# Mutating a minibinder against RPB15.9

Our target was RPB15.9, from Arabidopsis.

Target sequence: MSGEEEENAAELKIGDEFLKAKCLMNCEVSLILEHKFEQLQQVSEDPMNQVSQVFEKSLQYVKRFSRYKNPDAVRQVREILSRHQLTEFELCVLGNLCPETVEEAVAMVPSLKTKGRAHDDEAIEKMLNDLSLVKRFE

Starting binder sequence: GDLDERLMDMAESVIELLKESRDPEDTRILQSLFISVLADMIRNGADPEEPKRLRKRFREALRRAQ

A model of the two together, with the target as the first chain:
């Protein structure tokens, strides 16, 4: 019985409905929440008093765990990852955790190596190299 | 640890926000945040039962936010 709690996308236990859901990376959510806060700043003299505690905690979380800060970099990361025939969940895990090697990427997302998928080591390495360039020049 | 506590606090906050959400855009953001927090919990070695409980609560809140 494959009841292990490893980081396999099919075995992540998030639920099948989340495997098909559109996912936003932490860096994307950060930009959305920052934009909402900026809009509030335009109409309020004390915008911090106008946000809920949960909004504030959410923004703190995504800013802390976001690996890309520049909006152009975030767009490029989404673009790069979208080319690689990833599920939305796989895309978000890779974009959030930013593995540096093929071995790390497969450990984080074992479903990349599921039989019948087109993710050989060379393809994964190219993806990671493209992402590293975005981070380097961010 | 401190990271586990922050992740749990965030997951619970997302679930509570979802219960009060009326904006479909906010629901999409909350769903994405929840998935991200669960993934981080799993990567950090959280007790497998915690993500399962949180996922059930989130699913119930999502249905009601419908």
């Amino acid at each position: 019985m494959s009841g292990e709690e490893e980081e396999n996308a099919a075995e992540l236990k998030i639920g099948d409905e989340f495997l098909k859901a559109k996912c936003l990376m932490n860096c994307e959510v950060s930009l959305i929440l920052e934009h909402k806060f900026e809009q509030l700043q335009q109409v309020s003299e004390d915008p911090m008093n106008q946000v809920s505690q949960v909004f504030e905690k959410s923004l703190q979380y995504v800013k802390r765990f976001s690996r890309y800060k520049n909006p152009d970099a975030v767009r490029q990361v989404r673009e790069i990852l979208s080319r690689h025939q990833l599920t939305e969940f796989e895309l978000c895990v890779l974009g959030n955790l930013c593995p540096e090697t093929v071995e790390e990427a497969v450990a984080m997302v074992p479903s990349l190596k599921t039989k019948g998928r087109a993710h050989d080591d060379e393809a994964i390495e190219k993806m990671l190299n493209d992402l590293s360039l975005v981070k380097r020049f961010e | 640890g401190d990271l586990d506590e922050r992740l749990m606090d965030m997951a619970e906050s997302v679930i509570e926000l979802l219960k009060e959400s009326r904006d479909p855009e906010d629901t999409r953001i909350l769903q994405s945040l929840f998935i991200s927090v669960l993934a981080d919990m799993i990567r950090n070695g959280a007790d497998p039962e915690e993500p399962k409980r949180l996922r059930k609560r989130f699913r119930e809140a999502l249905r009601r936010a419908q």

Every structure and binding outcome you will meet here was computed by a model, and none was measured.

## 1. F58Y and A65K

Let's begin in the binder's third helix, with F58Y and A65K. The starting design could not be placed reliably on the target, so neither old residue had contacts to speak of. For this mutant, predicted affinity rose sharply relative to the start.

The binder now had a defined position, with Y58 against target F18 and K65 making no lasting contact. That suggested the tyrosine mattered more, although the two were never separated. Both entered the parent sequence, our best design so far.

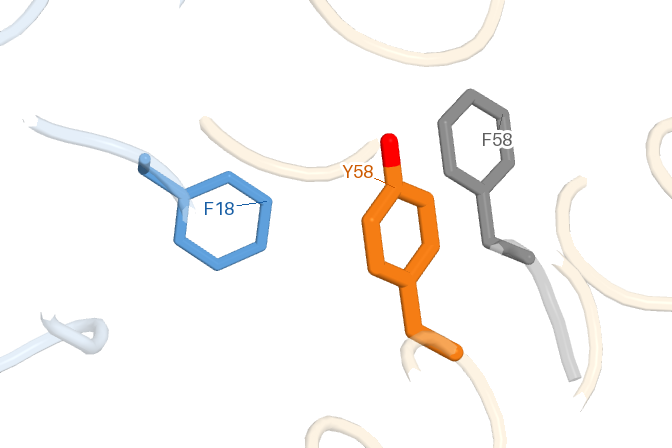
F58Y beside target F18, with the old side chain in gray, the new one in orange and the target in blue. Throughout, dashed lines are the polar contacts of just the one model drawn; the text counts only contacts that most of the models share.

## 2. I35L and R43Q

Next came I35L and R43Q, in the second helix. I35 lay against target F18 and F89. R43 touched target L97 and M108, hydrogen-bonded to the L97 backbone and formed a salt bridge with E104. As a result of these mutations, predicted affinity was lost.

L35 added target I14 and C23 to its contacts, but Q43 kept only M108. Losing the arginine's polar interactions may have outweighed the extra packing, and the parent sequence stood.

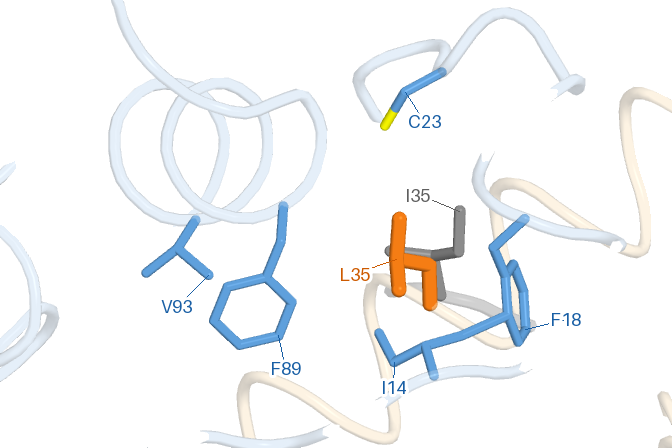
I35L among target I14, F18, C23 and F89.

## 3. I29T and Q31R

I29T and Q31R changed two lightly engaged residues of the same helix: I29 grazed target V29, L33 and S58, and Q31 grazed target F18. With these mutations made, binding was predicted to be far poorer.

The model could no longer place the binder, and both were dropped. Threonine may have been too small and polar for that mostly hydrophobic patch, but such faint contacts hardly explained the size of the loss.

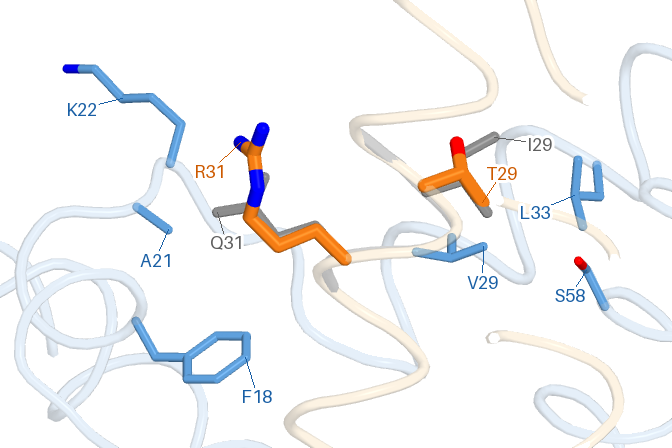
I29T and Q31R near target F18, V29, L33 and S58.

## 4. L3A and F34W

This mutant combined L3A in the first helix with F34W in the second. L3 brushed target R64 and F65, while F34 had no stable partner. For this pair, predicted affinity fell relative to the parent sequence.

No reliable complex emerged, and neither mutation was kept. Shrinking one hydrophobic side chain and enlarging another might have disturbed the binder's own packing.

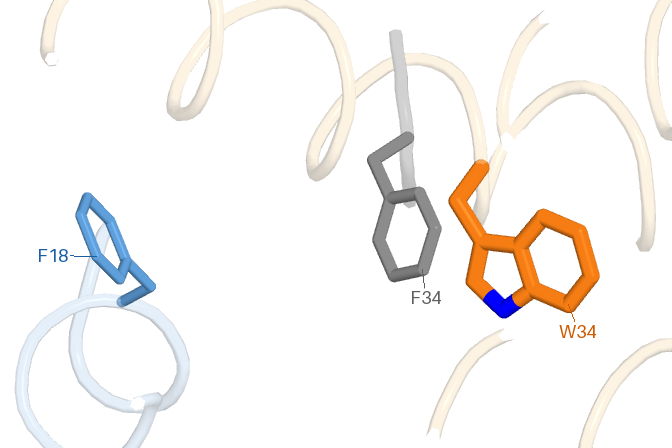
F34W beside target F18.

## 5. S36L and V37M

Now to the middle of the second helix, with S36L and V37M. S36 hydrogen-bonded to target N26 and Y61, and both old residues rested against that tyrosine. As a result of the changes, a great deal of predicted affinity was lost.

The binder's placement became uncertain, and the mutant was set aside. A leucine side chain cannot make serine's hydrogen bonds, which was a plausible cause, though the longer methionine could also have contributed.

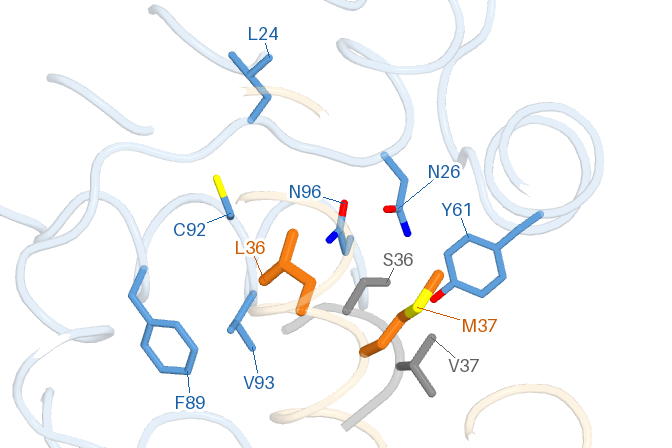
S36L and V37M near target N26, Y61 and V93.

## 6. S32K and R55L

S32K and R55L altered two separate contact sites. S32 sat against target L24 and hydrogen-bonded to its backbone. R55, in the third helix, formed a salt bridge with target E7 and leaned on I14. With both replaced, binding was expected to be much poorer.

There was no trustworthy complex to inspect, and the parent sequence stayed. Lysine may not have fitted the serine's space, and leucine could not supply the salt bridge.

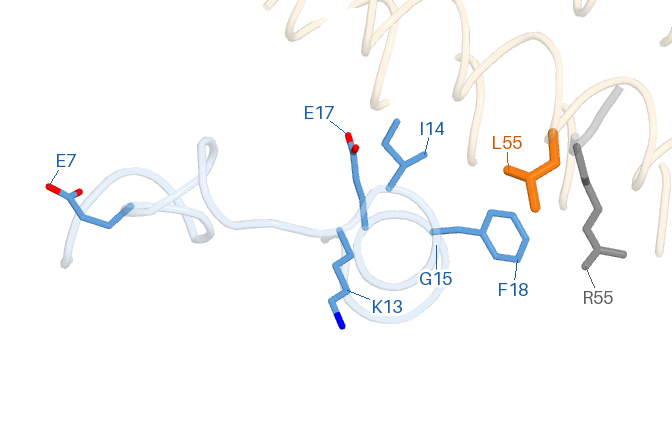
R55L near target E7, K13, I14 and E17.

## 7. E25R and R55A

Here the mutations were E25R and R55A. E25, early in the second helix, just reached target I32 and K36, while R55 engaged target E7 and I14. For this mutant, predicted affinity fell steeply.

Again the binder had no settled position, and nothing was kept. Two losses involving R55 hinted that it mattered, but neither isolated it, and R25 might also have been repelled by target K36.

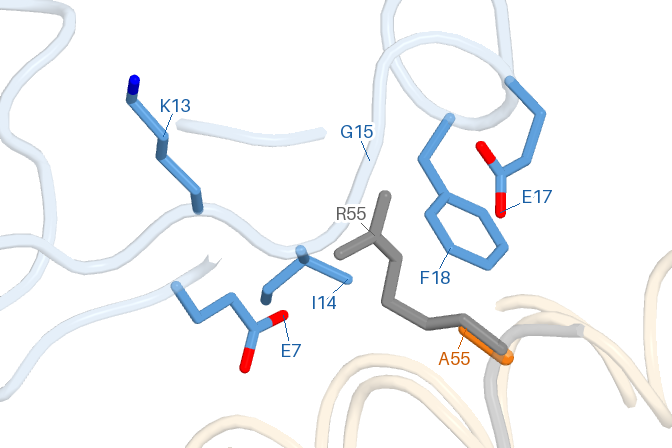
R55A, laid onto the parent's pose, near target E7, I14 and E17.

## 8. L33I

L33I was a single mutation in the second helix, where the leucine lay against target S58 and Y61. As a result of it, predicted affinity was gained.

I33 kept both contacts and added target V62. Elsewhere, binder R6 now met target R64, and binder I42 met target M108. Isoleucine is the same size as leucine but branches closer to the backbone, so the benefit probably came from shape. It joined the parent sequence.

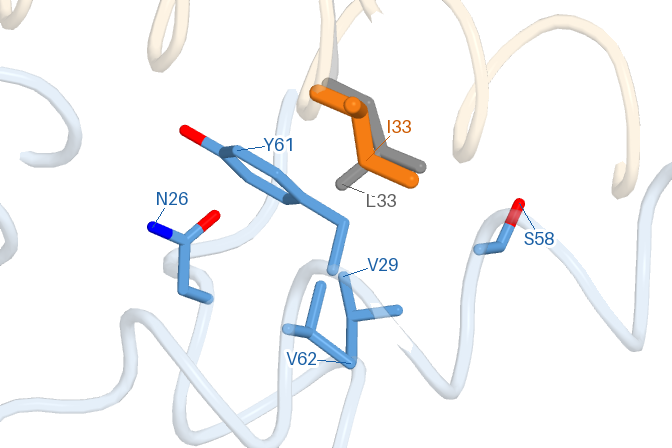
L33I among target S58, Y61 and V62.

## 9. R28L and Q31R

Earlier in that helix came R28L and Q31R. R28 rested on target K22 and L24, and Q31 hydrogen-bonded to the backbone of that K22. With these mutations made, binding was predicted to be better.

L28 added target C23, while R31 kept the hydrogen bond and lay along target F18 and A21. Broader packing, and removal of R28's positive charge beside a lysine, may both have helped. Both mutations were carried forward. Notice that Q31R had also been in the third mutant, which made I29T the likelier culprit there.

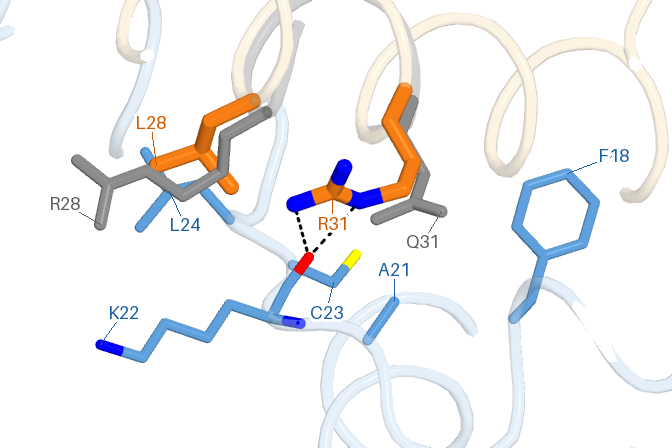
R28L and Q31R beside target F18, A21, K22, C23 and L24.

## 10. L28Q and R43E

L28Q and R43E lay toward opposite ends of the second helix. L28 covered target K22, C23 and L24, and R43 touched target L97 and M108 while bonding to the L97 backbone. For this mutant, predicted affinity fell far below that of the parent sequence.

Q28 retained only target L24, and E43 lost the hydrogen bond and scarcely reached its neighbors. Contacts shifted elsewhere too. Both ends had apparently loosened, and the pair was discarded.

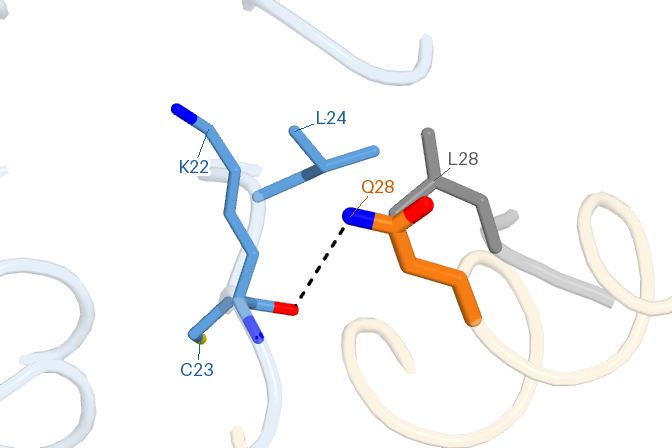
L28Q beside target K22, C23 and L24.

## 11. R31A and K52R

Then came R31A and K52R. R31 lay on target F18 and A21 and bonded to the K22 backbone, whereas K52, in the third helix, had no regular target contact. As a result of the pair, much predicted affinity was lost.

A31 reached only target F18, and R52 found no steady partner. Removing the long arginine at 31 seemed the main cause, though it was not tested alone. Neither mutation was retained.

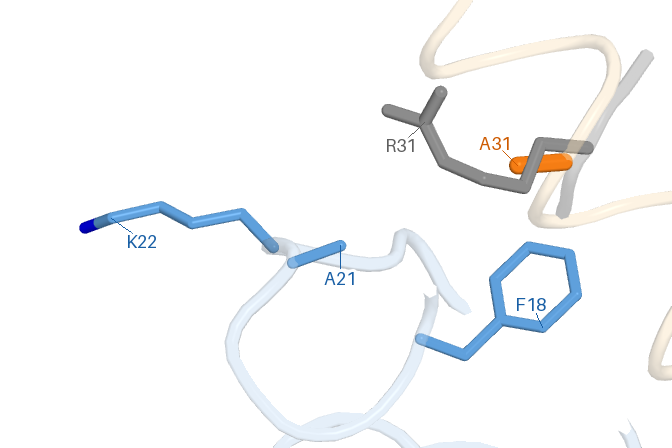
R31A near target F18, A21 and K22.

## 12. D26L and S36L

D26L and S36L put two leucines into the second helix. D26 had touched target V54, and S36 had bonded to target N26 and Y61. With these changes, binding was expected to be far poorer.

The model found no dependable arrangement, so the parent sequence stood. S36L had now accompanied two large losses with different partners, strengthening the suspicion that the serine was needed.

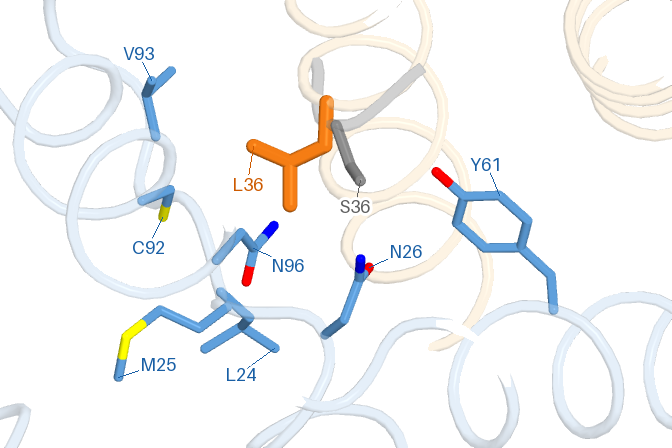
S36L among target L24, N26, Y61 and N96.

## 13. D40N and I42V

Late in the second helix were D40N and I42V. D40 only skimmed target Y61, F65 and L97, while I42 sat against target M108. For this mutant, predicted affinity rose.

N40 hydrogen-bonded to target Y61 and packed against F65, and V42 kept the M108 contact. The backbone of binder V37 also gained a bond to target Y61. A neutral amide probably suited these aromatic surroundings better than a charge, although valine's share was unknown. Both entered the parent sequence.

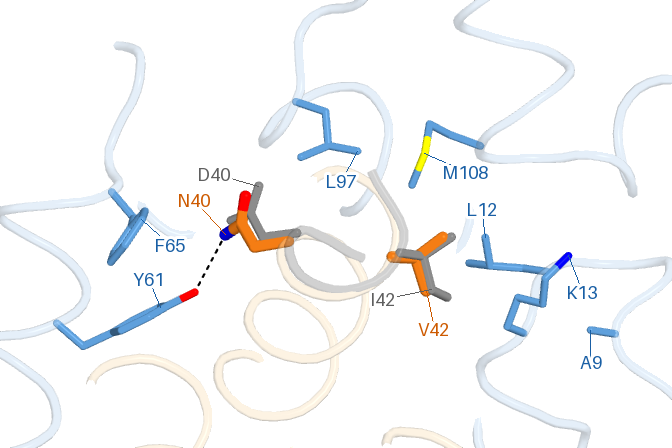
D40N and I42V near target Y61, F65, L97 and M108.

## 14. R31W and R43F

R31W and R43F exchanged two arginines for aromatic residues. Besides packing against the target, R31 bonded to its backbone at K22, and R43 did so at L97 while pairing with target E104. As a result of the exchange, predicted affinity was lost.

W31 touched target I14 and F18, and F43 touched target L97 and M108, but both hydrogen bonds and the salt bridge were gone. Packing alone apparently could not compensate, and the arginines stayed.

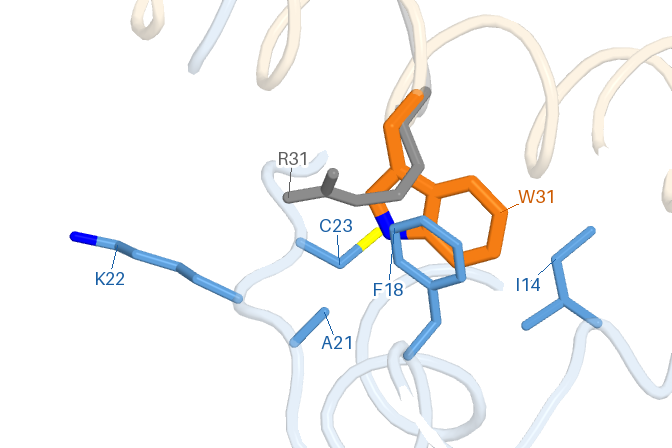
R31W beside target I14, F18 and K22.

## 15. L30A and R64A

Next were L30A and R64A. L30, in the second helix, contacted target V54, and the binder's R64, in the third, had no persistent target contact. With both shortened, binding was predicted to be better.

Neither alanine held on to the target, so local contacts did not explain the gain. The first helix may have resettled: its D9 gained a salt bridge with target K57 and its M10 reached target S58, while its L3 and R6 lost packing. Both mutations were carried forward.

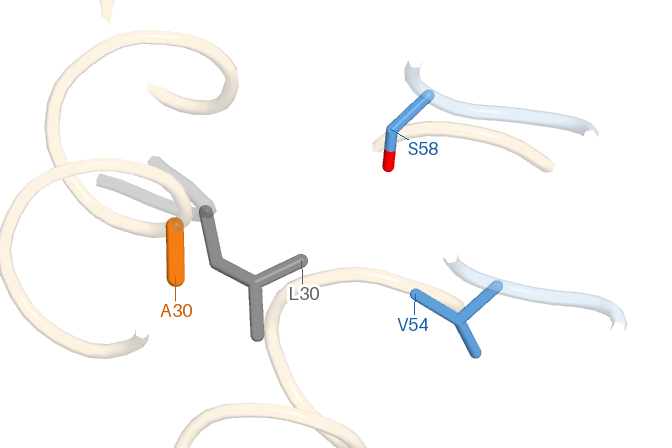
L30A near target V54 and S58.

## 16. S32I and S36Q

S32I and S36Q took us back to the serines. S32 bonded to the backbone of target L24, and S36 to target N26 and Y61. For this mutant, predicted affinity fell sharply.

The binder could not be docked with confidence, and both mutations were dropped. Glutamine can form hydrogen bonds, so size may have mattered as well as polarity, though isoleucine could equally have been responsible.

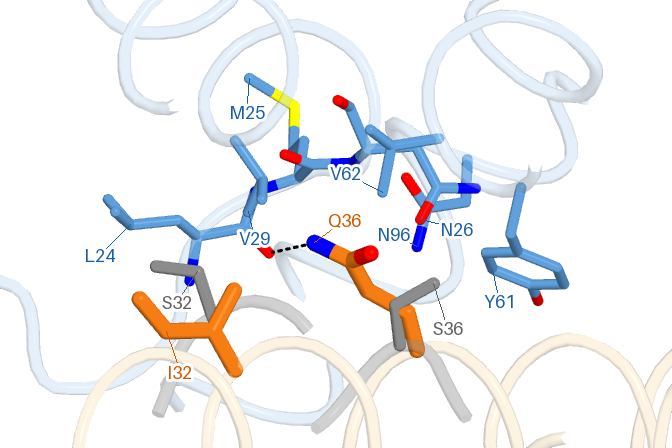
S32I and S36Q among target L24, N26 and Y61.

## 17. R6E and V42I

R6E reversed a charge in the first helix, and V42I restored a starting residue. R6 sat near the like-charged target R64, and V42 touched target E11, L12 and M108. As a result of these mutations, predicted affinity was neither appreciably gained nor lost.

E6 formed a salt bridge with target R64, while I42 kept only M108. The effects may have canceled, or both may have been small. The parent sequence was unchanged.

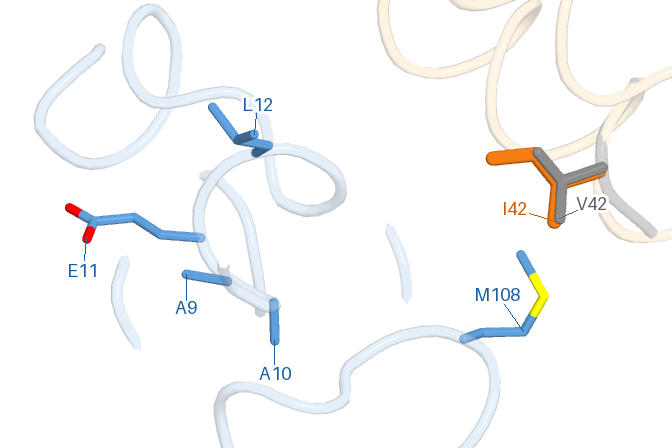
V42I near target E11, L12 and M108.

## 18. S36Y

S36Y changed only the serine that bonded to target N26 and Y61. With this mutation made, binding was predicted to be far poorer.

Y36 packed against target N26, F65, N96 and L97, but the serine's hydrogen bonds vanished, as did those from binder V37 and N40 to target Y61. The bulky ring seemed to have broken up a whole network, and it was not kept.

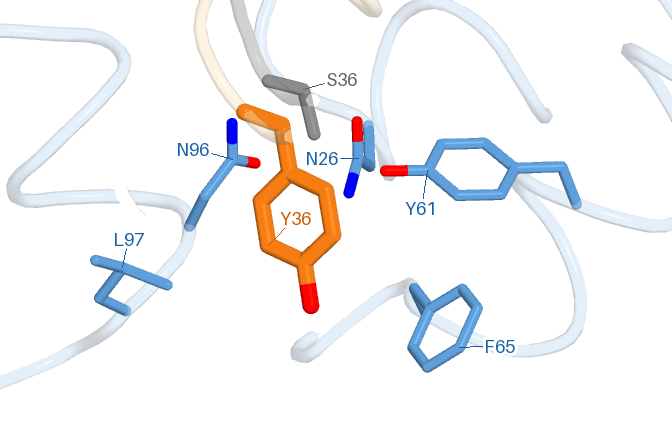
S36Y among target N26, Y61, F65, N96 and L97.

## The resulting design and the target's preferences

The best design was mutant 15, predicted to bind far better than the start. It carried R28L, L30A, Q31R, L33I, D40N, I42V, F58Y, R64A and A65K.

Final sequence: GDLDERLMDMAESVIELLKESRDPEDTLIARSIFISVLANMVRNGADPEEPKRLRKRYREALRAKQ

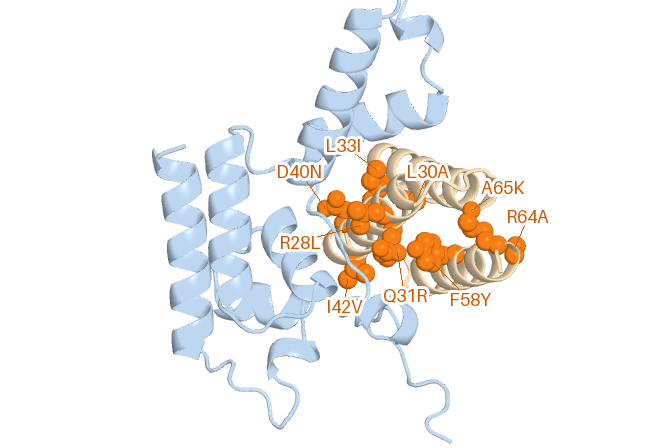
The whole final complex, with the target in pale blue, the binder in pale orange and side chains that differ from the start as orange spheres.

So what did this target want? The predictions favored an interface carried by the binder's second helix, with small hydrogen-bonding serines at 32 and 36 facing target L24, N26 and Y61, and a neutral asparagine at 40. Around them, they favored aliphatic packing: leucine at 28 along target K22 to L24, and isoleucines at 29, 33 and 35 against target V29, V62 and F89, respectively. Arginines at 31 and 43 offered both packing and bonds to the target backbone, while the third helix added R55 on target I14 and Y58 on target F18.

Only positions 33 and 36 were changed alone, so the other preferences were inferred from pairs. With that caution, the predictions argued against replacing the arginines at 31, 43 and 55, against polar residues at 28 and 29, and most consistently against a larger side chain at 36.